Substitutions in a nanobody directed at a Listeria YokE-like protein

The target is a YokE-like PH domain-containing protein from Listeria, and the sequence used here may represent just one domain of it. The site combines a beta strand with neighbouring helices and loops. No binder described here has been made or assayed, so every structure and outcome is computed.

Target sequence: MVLKLEDITAYINSIGYSSNKECIILGTAMPTGFSYALFGAVSVLDLKYNVLQLNDSGIIIIPISSTSGKIIEGEYIVIPKEEVTDIKFSKGMLGYTLEVVTSKGNLKFKVRKKMLGANWHSANLENILKN

Starting nanobody: QVQLQESGGGLVQAGSSLRLACAATGSFSDFNNTGWYRQAPGKQRGMVAIIEDGGRTTYADSVKGRFTISRDNAKNTVYLQMNSLKPEDTATYYCHASTKRPQKDGVTFRFYWGQGTQVTVSS

Co-folded model of the target and the binder:
């Protein structure tokens, strides 16, 4: 399965937001109290991969189907940049824990260094970390 | 604690100039990026201009050639010179700054905002 950046950026534009293909990475949502309010307990427990765009407009979170490997349209979350206070990457054995600190709560994602089927992921992650 | 304070907004005619200033209570040498964002009612907050610690600047396409960002480290102040103002430039302008703090096993990005200053450009 191959997830193409072109499909992701086209979708982001179609829902009315600016896209930047260099600011897009993948991550698995980790349960938090805030994430249950946003994603629902069942969706978070599925441990789905999400597309994460981290750019000047804020953070866009788009779930990925575990069956098709494609983005799930119509189920996105946008966190405006002015609501984000911190973005923290903490290195682990296979990648990073990404924590997004917002005025309304925190979100956490596991972000691997490499992702099969998304050859753009590692380069974009490096660029975000060097920002 | 870092605080950002904007000044210089107002109501002006199209074709006029304004200069916005943003003063910081901390040292600008601690910020990797400083700059200006703007937000019109019902729209997303968007980048206008960014100046990096090394002096590199980035502008939104809609303001290139009309706006100039500059930074005075001795005064801990960032300026936005806005020339040839258009009604489309009407917005609340926010000072923005970010830090990048290396950690033992990671990195933390932190973002700071001013309270905003209104710029209104009448035709």
């Amino acid at each position: 399965m191959v997830l193409k950046l072109e499909d992701i950026t086209a979708y982001i534009n179609s829902i009315g937001y600016s896209s930047n293909k260099e600011c897009i990475i993948l991550g698995t949502a980790m349960p938090t109290g805030f994430s249950y309010a946003l994603f629902g307990a069942v969706s978070v427990l599925d441990l789905k991969y999400n597309v994460l765009q981290l750019n000047d407009s804020g953070i866009i979170i788009i779930p990925i189907s575990s069956t098709s490997g494609k983005i799930i349209e119509g189920e996105y979350i946008v966190i405006p940049k002015e609501e984000v206070t911190d973005i923290k990457f903490s290195k682990g054995m296979l990648g990073y824990t990404l924590e997004v600190v917002t005025s309304k709560g925190n979100l956490k994602f596991k972000v691997r260094k490499k992702m099969l089927g998304a050859n753009w992921h590692s380069a974009n992650l490096e660029n975000i970390l060097k920002n | 604690q870092v605080q950002l304070q904007e000044s210089g907004g107002g109501l002006v005619q199209a074709g006029s100039s304004l200069r916005l200033a943003c003063a910081a209570t901390g040292s600008f040498s601690d910020f990797n990026n400083t700059g200006w964002y703007r937000q019109a009612p019902g729209k997303q907050r968007g980048m206008v201009a960014i100046i990096e610690d090394g002096g590199r600047t980035t502008y939104a396409d809609s303001v290139k050639g009309r706006f100039t960002i500059s930074r005075d480290n001795a005064k801990n102040t960032v300026y936005l010179q806005m020339n040839s103002l258009k009604p489309e430039d009407t917005a609340t302008y926010y000072c923005h700054a970010s830090t990048k703090r290396p950690q033992k096993d990671g990195v933390t990005f932190r973002f700071y905002w001013g309270q905003g200053t209104q710029v209104t450009v009448s035709s």

Residues are numbered sequentially along each chain, without an antibody numbering scheme. The site centres on target strand T85 to K91, flanked by K81, E82, V84 and the I128 to N131 stretch. The nanobody's CDR3 lies alongside this strand, pairing backbone to backbone. From the framework, binder Y37 and M47 meet target D56, Y37 and W113 rest on K81, R45 and W113 on E82, and Q44 on Y17.

Each candidate is built on and compared with the baseline, the best design so far, which is initially the starting nanobody.

Candidate 1. N32S+D105Q+T108E alters CDR1 and CDR3. Binder N32 grazes target N131, D105 makes a backbone hydrogen bond with target K91, and T108 rests against target K88. The combination is predicted to weaken binding greatly, and the baseline stays. No reliable pose emerges. A glutamate beside a lysine looks attractive on paper, but its effect cannot be separated from those of the other substitutions.

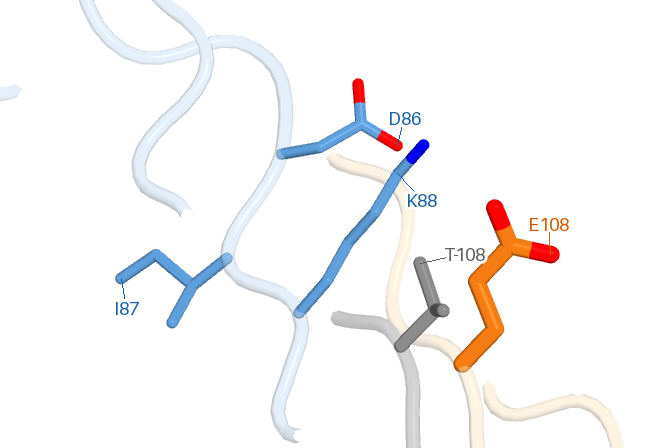
T108E near target D86, I87 and K88, overlaid on the baseline pose, with the old side chain gray, the new one orange and target residues blue. In every panel, a dashed line is a polar contact in that particular model; the description keeps to bonds found in a majority of the models.

Candidate 2. F111V replaces a CDR3 ring that sits against target V84 and I87, while its backbone bonds to target T85. The target is expected to find this a far looser partner, so F111 remains. The complex cannot be modelled with confidence. Valine is hydrophobic and suits strands, so the likely problem is that it is too short to cover the surface under the ring.

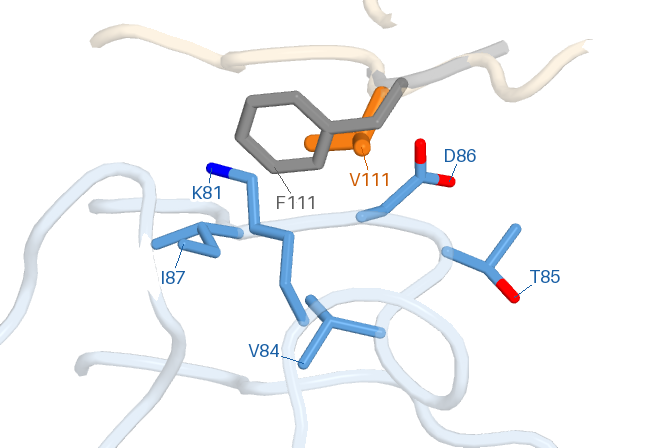
F111V with target K81, V84, T85, D86 and I87.

Candidate 3. D105N+V107L+F109L changes binder residues whose backbones pair with target K91, F89 and I87, respectively. V107 also leans on target F89, and F109 nestles among target I87, F89 and N131. Interaction is strongly disfavoured in the prediction, and the baseline holds. The nanobody finds no dependable placement. These substitutions look conservative, but leucine lacks both valine's beta branch and phenylalanine's flat face, and either could matter.

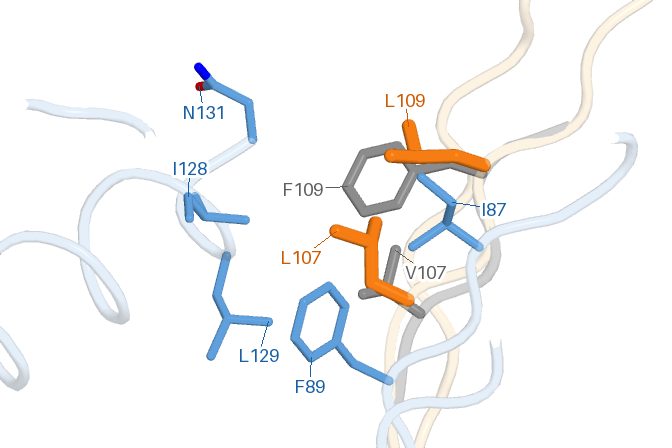
F109L and V107L with target I87, F89, I128, L129 and N131.

Candidate 4. V107A+F109N+F111Q replaces the hydrophobic binder side chains that cover target F89, I87 and V84. This one is dropped, as it is predicted to bind far worse. Its pose is unresolved. Alternate side chains on a strand point the same way, so shrinking one and making the others polar probably dismantles a continuous hydrophobic face.

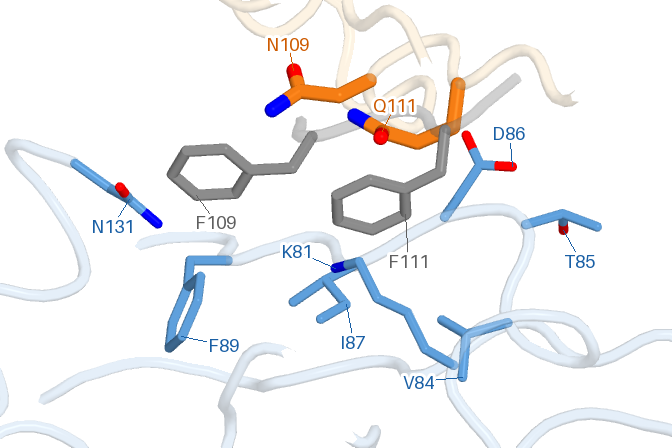
F109N and F111Q overlaid on the baseline pose, near target residues including V84, I87, F89 and N131.

Candidate 5. D105E+F109M+R110Y involves the backbone partners of target K91 and I87, along with binder R110, which lies against target D86 and forms a salt bridge with it. Computed against the baseline, the outcome is strongly negative for binding, and nothing is carried forward. There is no trustworthy pose to inspect. Tyrosine cannot supply arginine's charge, and flexible methionine may fill space less well than a ring, though neither is tested alone here.

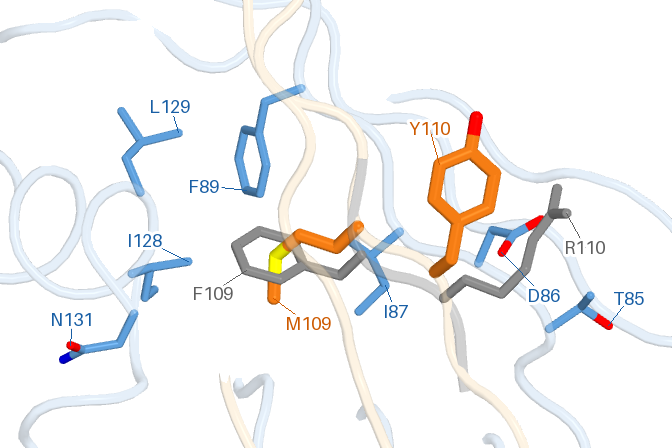
F109M and R110Y with target residues including D86, I87, F89 and N131.

Candidate 6. T108V+R110V+F111Y alters the binder residues facing target K88, D86 and the V84/I87 patch, respectively. The result is a large loss of predicted affinity, leaving the baseline in place. The model settles on no convincing complex. Valine favours strands but cannot form a salt bridge, and tyrosine brings a hydroxyl to a hydrophobic patch. Either may contribute.

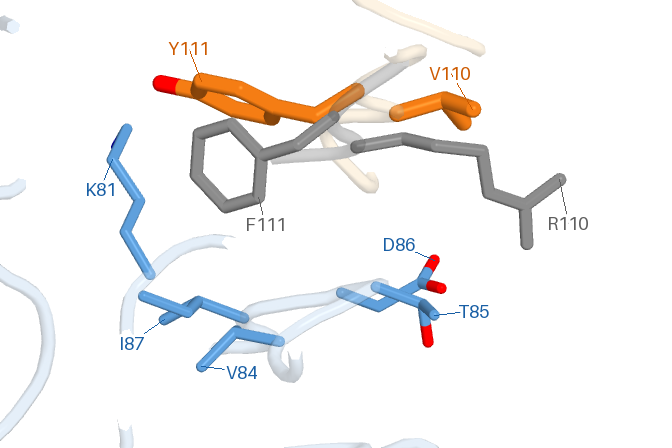
F111Y and R110V overlaid on the baseline pose, near target V84, T85, D86 and I87.

Candidate 7. N32R+K100G+F109V changes binder N32, at the edge of target N131; K100, which hydrogen bonds to the backbone of target L129 and K130; and the F109 ring beside target I87 and F89. The set is predicted to weaken binding sharply and is discarded. No credible pose results. Glycine has no side chain to reach the helix end, and valine offers less surface than phenylalanine, but the blame cannot be apportioned.

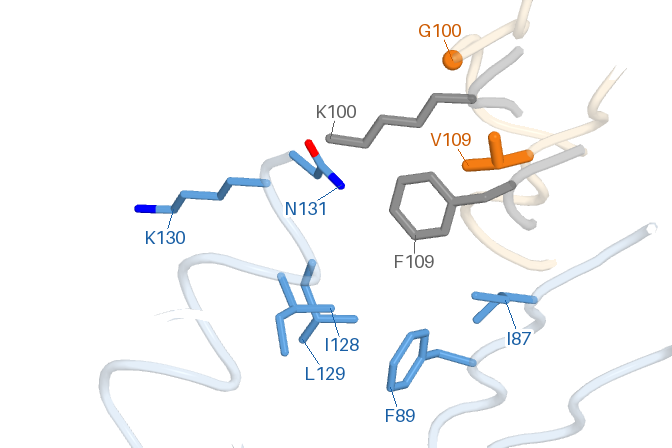
F109V and K100G overlaid on the baseline pose, near target residues including I87, F89, L129 and K130.

Candidate 8. R110Q, on its own, replaces the arginine paired with target D86. The modelled nanobody becomes a much looser partner, so arginine stays. The pose shifts, and Q110 only brushes target T85 and D86. Glutamine is long and polar but neutral, suggesting that the charge pair helps hold CDR3 in position.

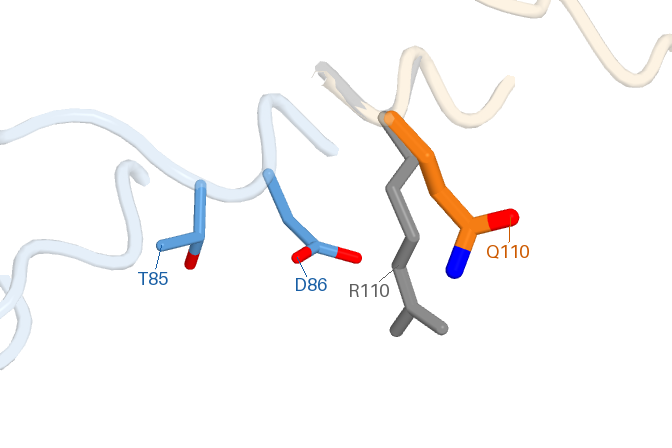
R110Q with target T85 and D86.

Candidate 9. G106R places a long, charged side chain where the binder's glycine lightly touches target F89 and K91. Interaction is computed to be heavily disfavoured, and the baseline is unchanged. No pose can be trusted. Arginine may be too bulky here, or may be repelled by target K91.

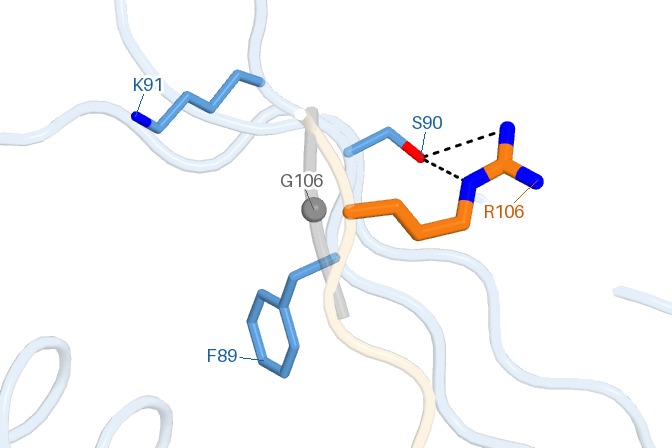
G106R with target F89, S90 and K91.

Candidate 10. F109Y adds just a hydroxyl to the binder ring lodged among target I87, F89 and N131. It is set aside, with far poorer predicted binding. The complex again lacks a reliable arrangement. The ring probably occupies a snug, largely nonpolar space where a hydroxyl would clash or go without a hydrogen-bond partner.

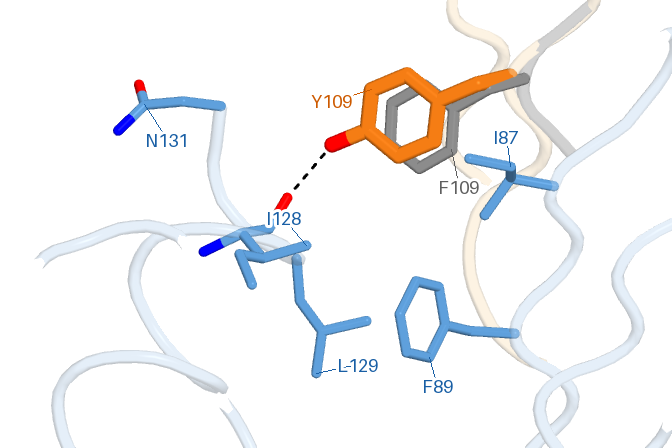
F109Y with target I87, F89, I128, L129 and N131.

Candidate 11. R110V isolates a substitution from candidate 6, at the binder's salt bridge to target D86. The computed outcome is strongly negative, and the baseline stands. No well-defined pose is found. Since polar glutamine and hydrophobic valine each fare badly alone, the likeliest requirement is arginine's positive charge and reach.

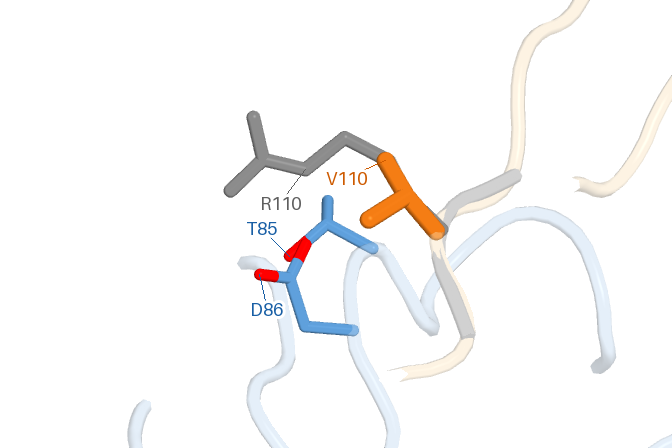
R110V with target T85 and D86.

Candidate 12. D53N neutralises a CDR2 residue that has no consistent contact with the target. Predicted affinity falls, though less steeply than in the earlier candidates, and D53 is retained. N53 also stays clear of the target, while binder Q44 loses its contact with target Y17. An indirect effect on loop shape or overall charge is possible, but the contacts do not establish a cause.

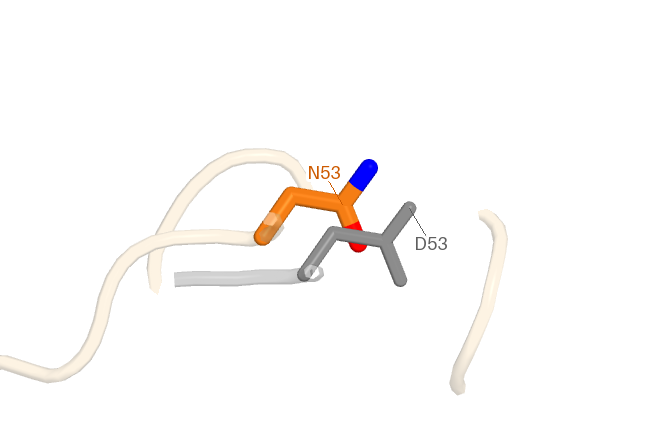
D53N, with no target residue close enough to be drawn.

Candidate 13. S98Q+G106S+V107I changes CDR3. Binder S98 makes no lasting target contact, G106 skims target F89 and K91, and V107 meets target F89 through both backbone and side chain. The combination is predicted to strengthen binding and becomes the baseline. Q98 now just reaches target N131, and S106 rests on target S90. I107 keeps the backbone bond to F89, but its side chain now lies against target L129. Binder F111 gains contact with target T85 and D86, while the binder's Q44 and T108 let go of target Y17 and K88. Plausibly, serine fits where arginine does not, and isoleucine adds reach while keeping the beta branch that leucine and alanine lack. No single substitution can be credited.

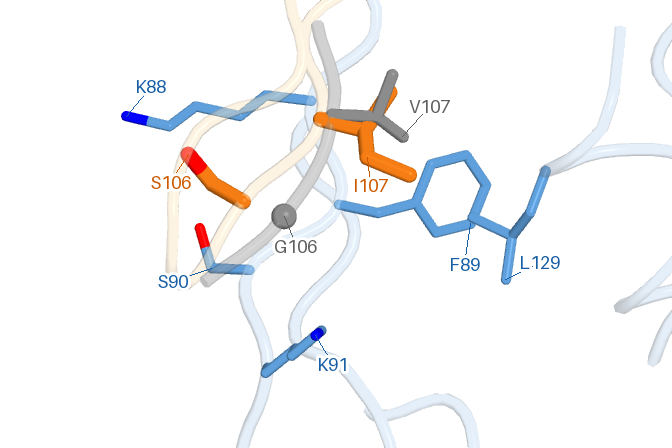
V107I and G106S with target K88, F89, S90, K91 and L129.

Candidate 14. K104E reverses the charge of a CDR3 residue with no steady hold on the target. The target is expected to find this a tighter partner, and it becomes the baseline. E104 makes no steady contact either, so direct interactions do not explain the gain. Longer-range attraction to target lysines such as K91 is one possibility.

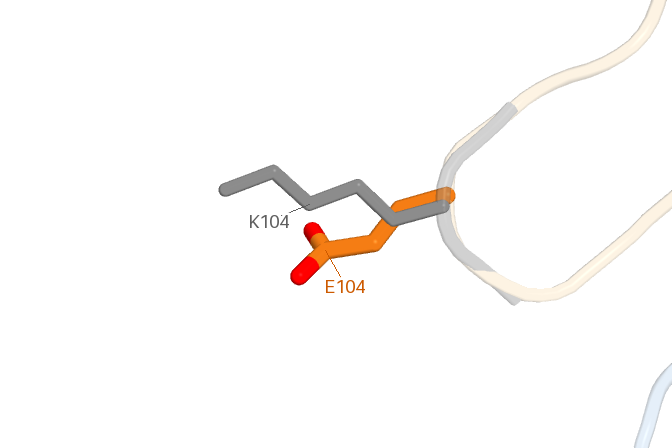
K104E, with no target residue near enough to be shown.

Candidate 15. N33K lengthens a CDR1 side chain that only just meets target N131. Interaction is favoured in the prediction, and the substitution is kept. K33 still only grazes N131, while binder F111 picks up contact with target K81. A small adjustment in seating may be responsible, but the contacts leave the reason uncertain.

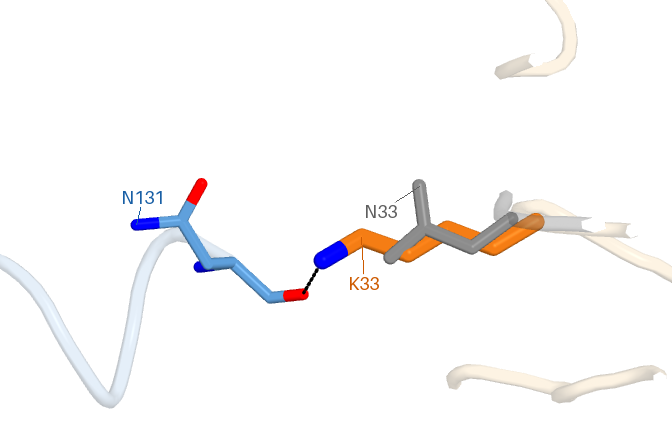
N33K with target N131.

The best design overall is candidate 15, carrying N33K+S98Q+K104E+G106S+V107I. It is predicted to bind far better than the starting nanobody, and its interface is modelled with confidence. In that model, binder Q98 hydrogen bonds to the backbone of target N131, and binder Q44 again touches target Y17.

Final nanobody: QVQLQESGGGLVQAGSSLRLACAATGSFSDFNKTGWYRQAPGKQRGMVAIIEDGGRTTYADSVKGRFTISRDNAKNTVYLQMNSLKPEDTATYYCHAQTKRPQEDSITFRFYWGQGTQVTVSS

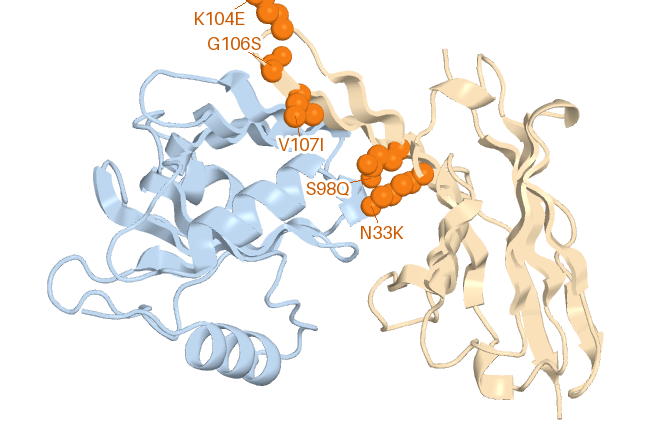
The whole final complex, with the target pale blue, the binder pale orange and side chains that differ from the start shown as orange spheres.

For this target, the predictions favour a CDR3 that extends the sheet, with binder positions 105, 107, 109 and 111 pairing to the backbone of target K91, F89, I87 and T85. The clearest side-chain preferences are phenylalanine at 109 against target I87 and F89, arginine at 110 for target D86, and a large hydrophobic ring at 111 over target V84 and I87. Binder K100 and the framework contacts to target D56, K81 and E82 persist, although their individual value is untested.

The modelled gains come from around this core: a small serine at 106, a branched isoleucine at 107 and a polar glutamine at 98, supported only as a set, plus glutamate at 104 and lysine at 33. The predictions argue against adding a hydroxyl at binder position 109, neutralising 110, shrinking 111, placing arginine at 106, or exchanging aspartate for asparagine at 53.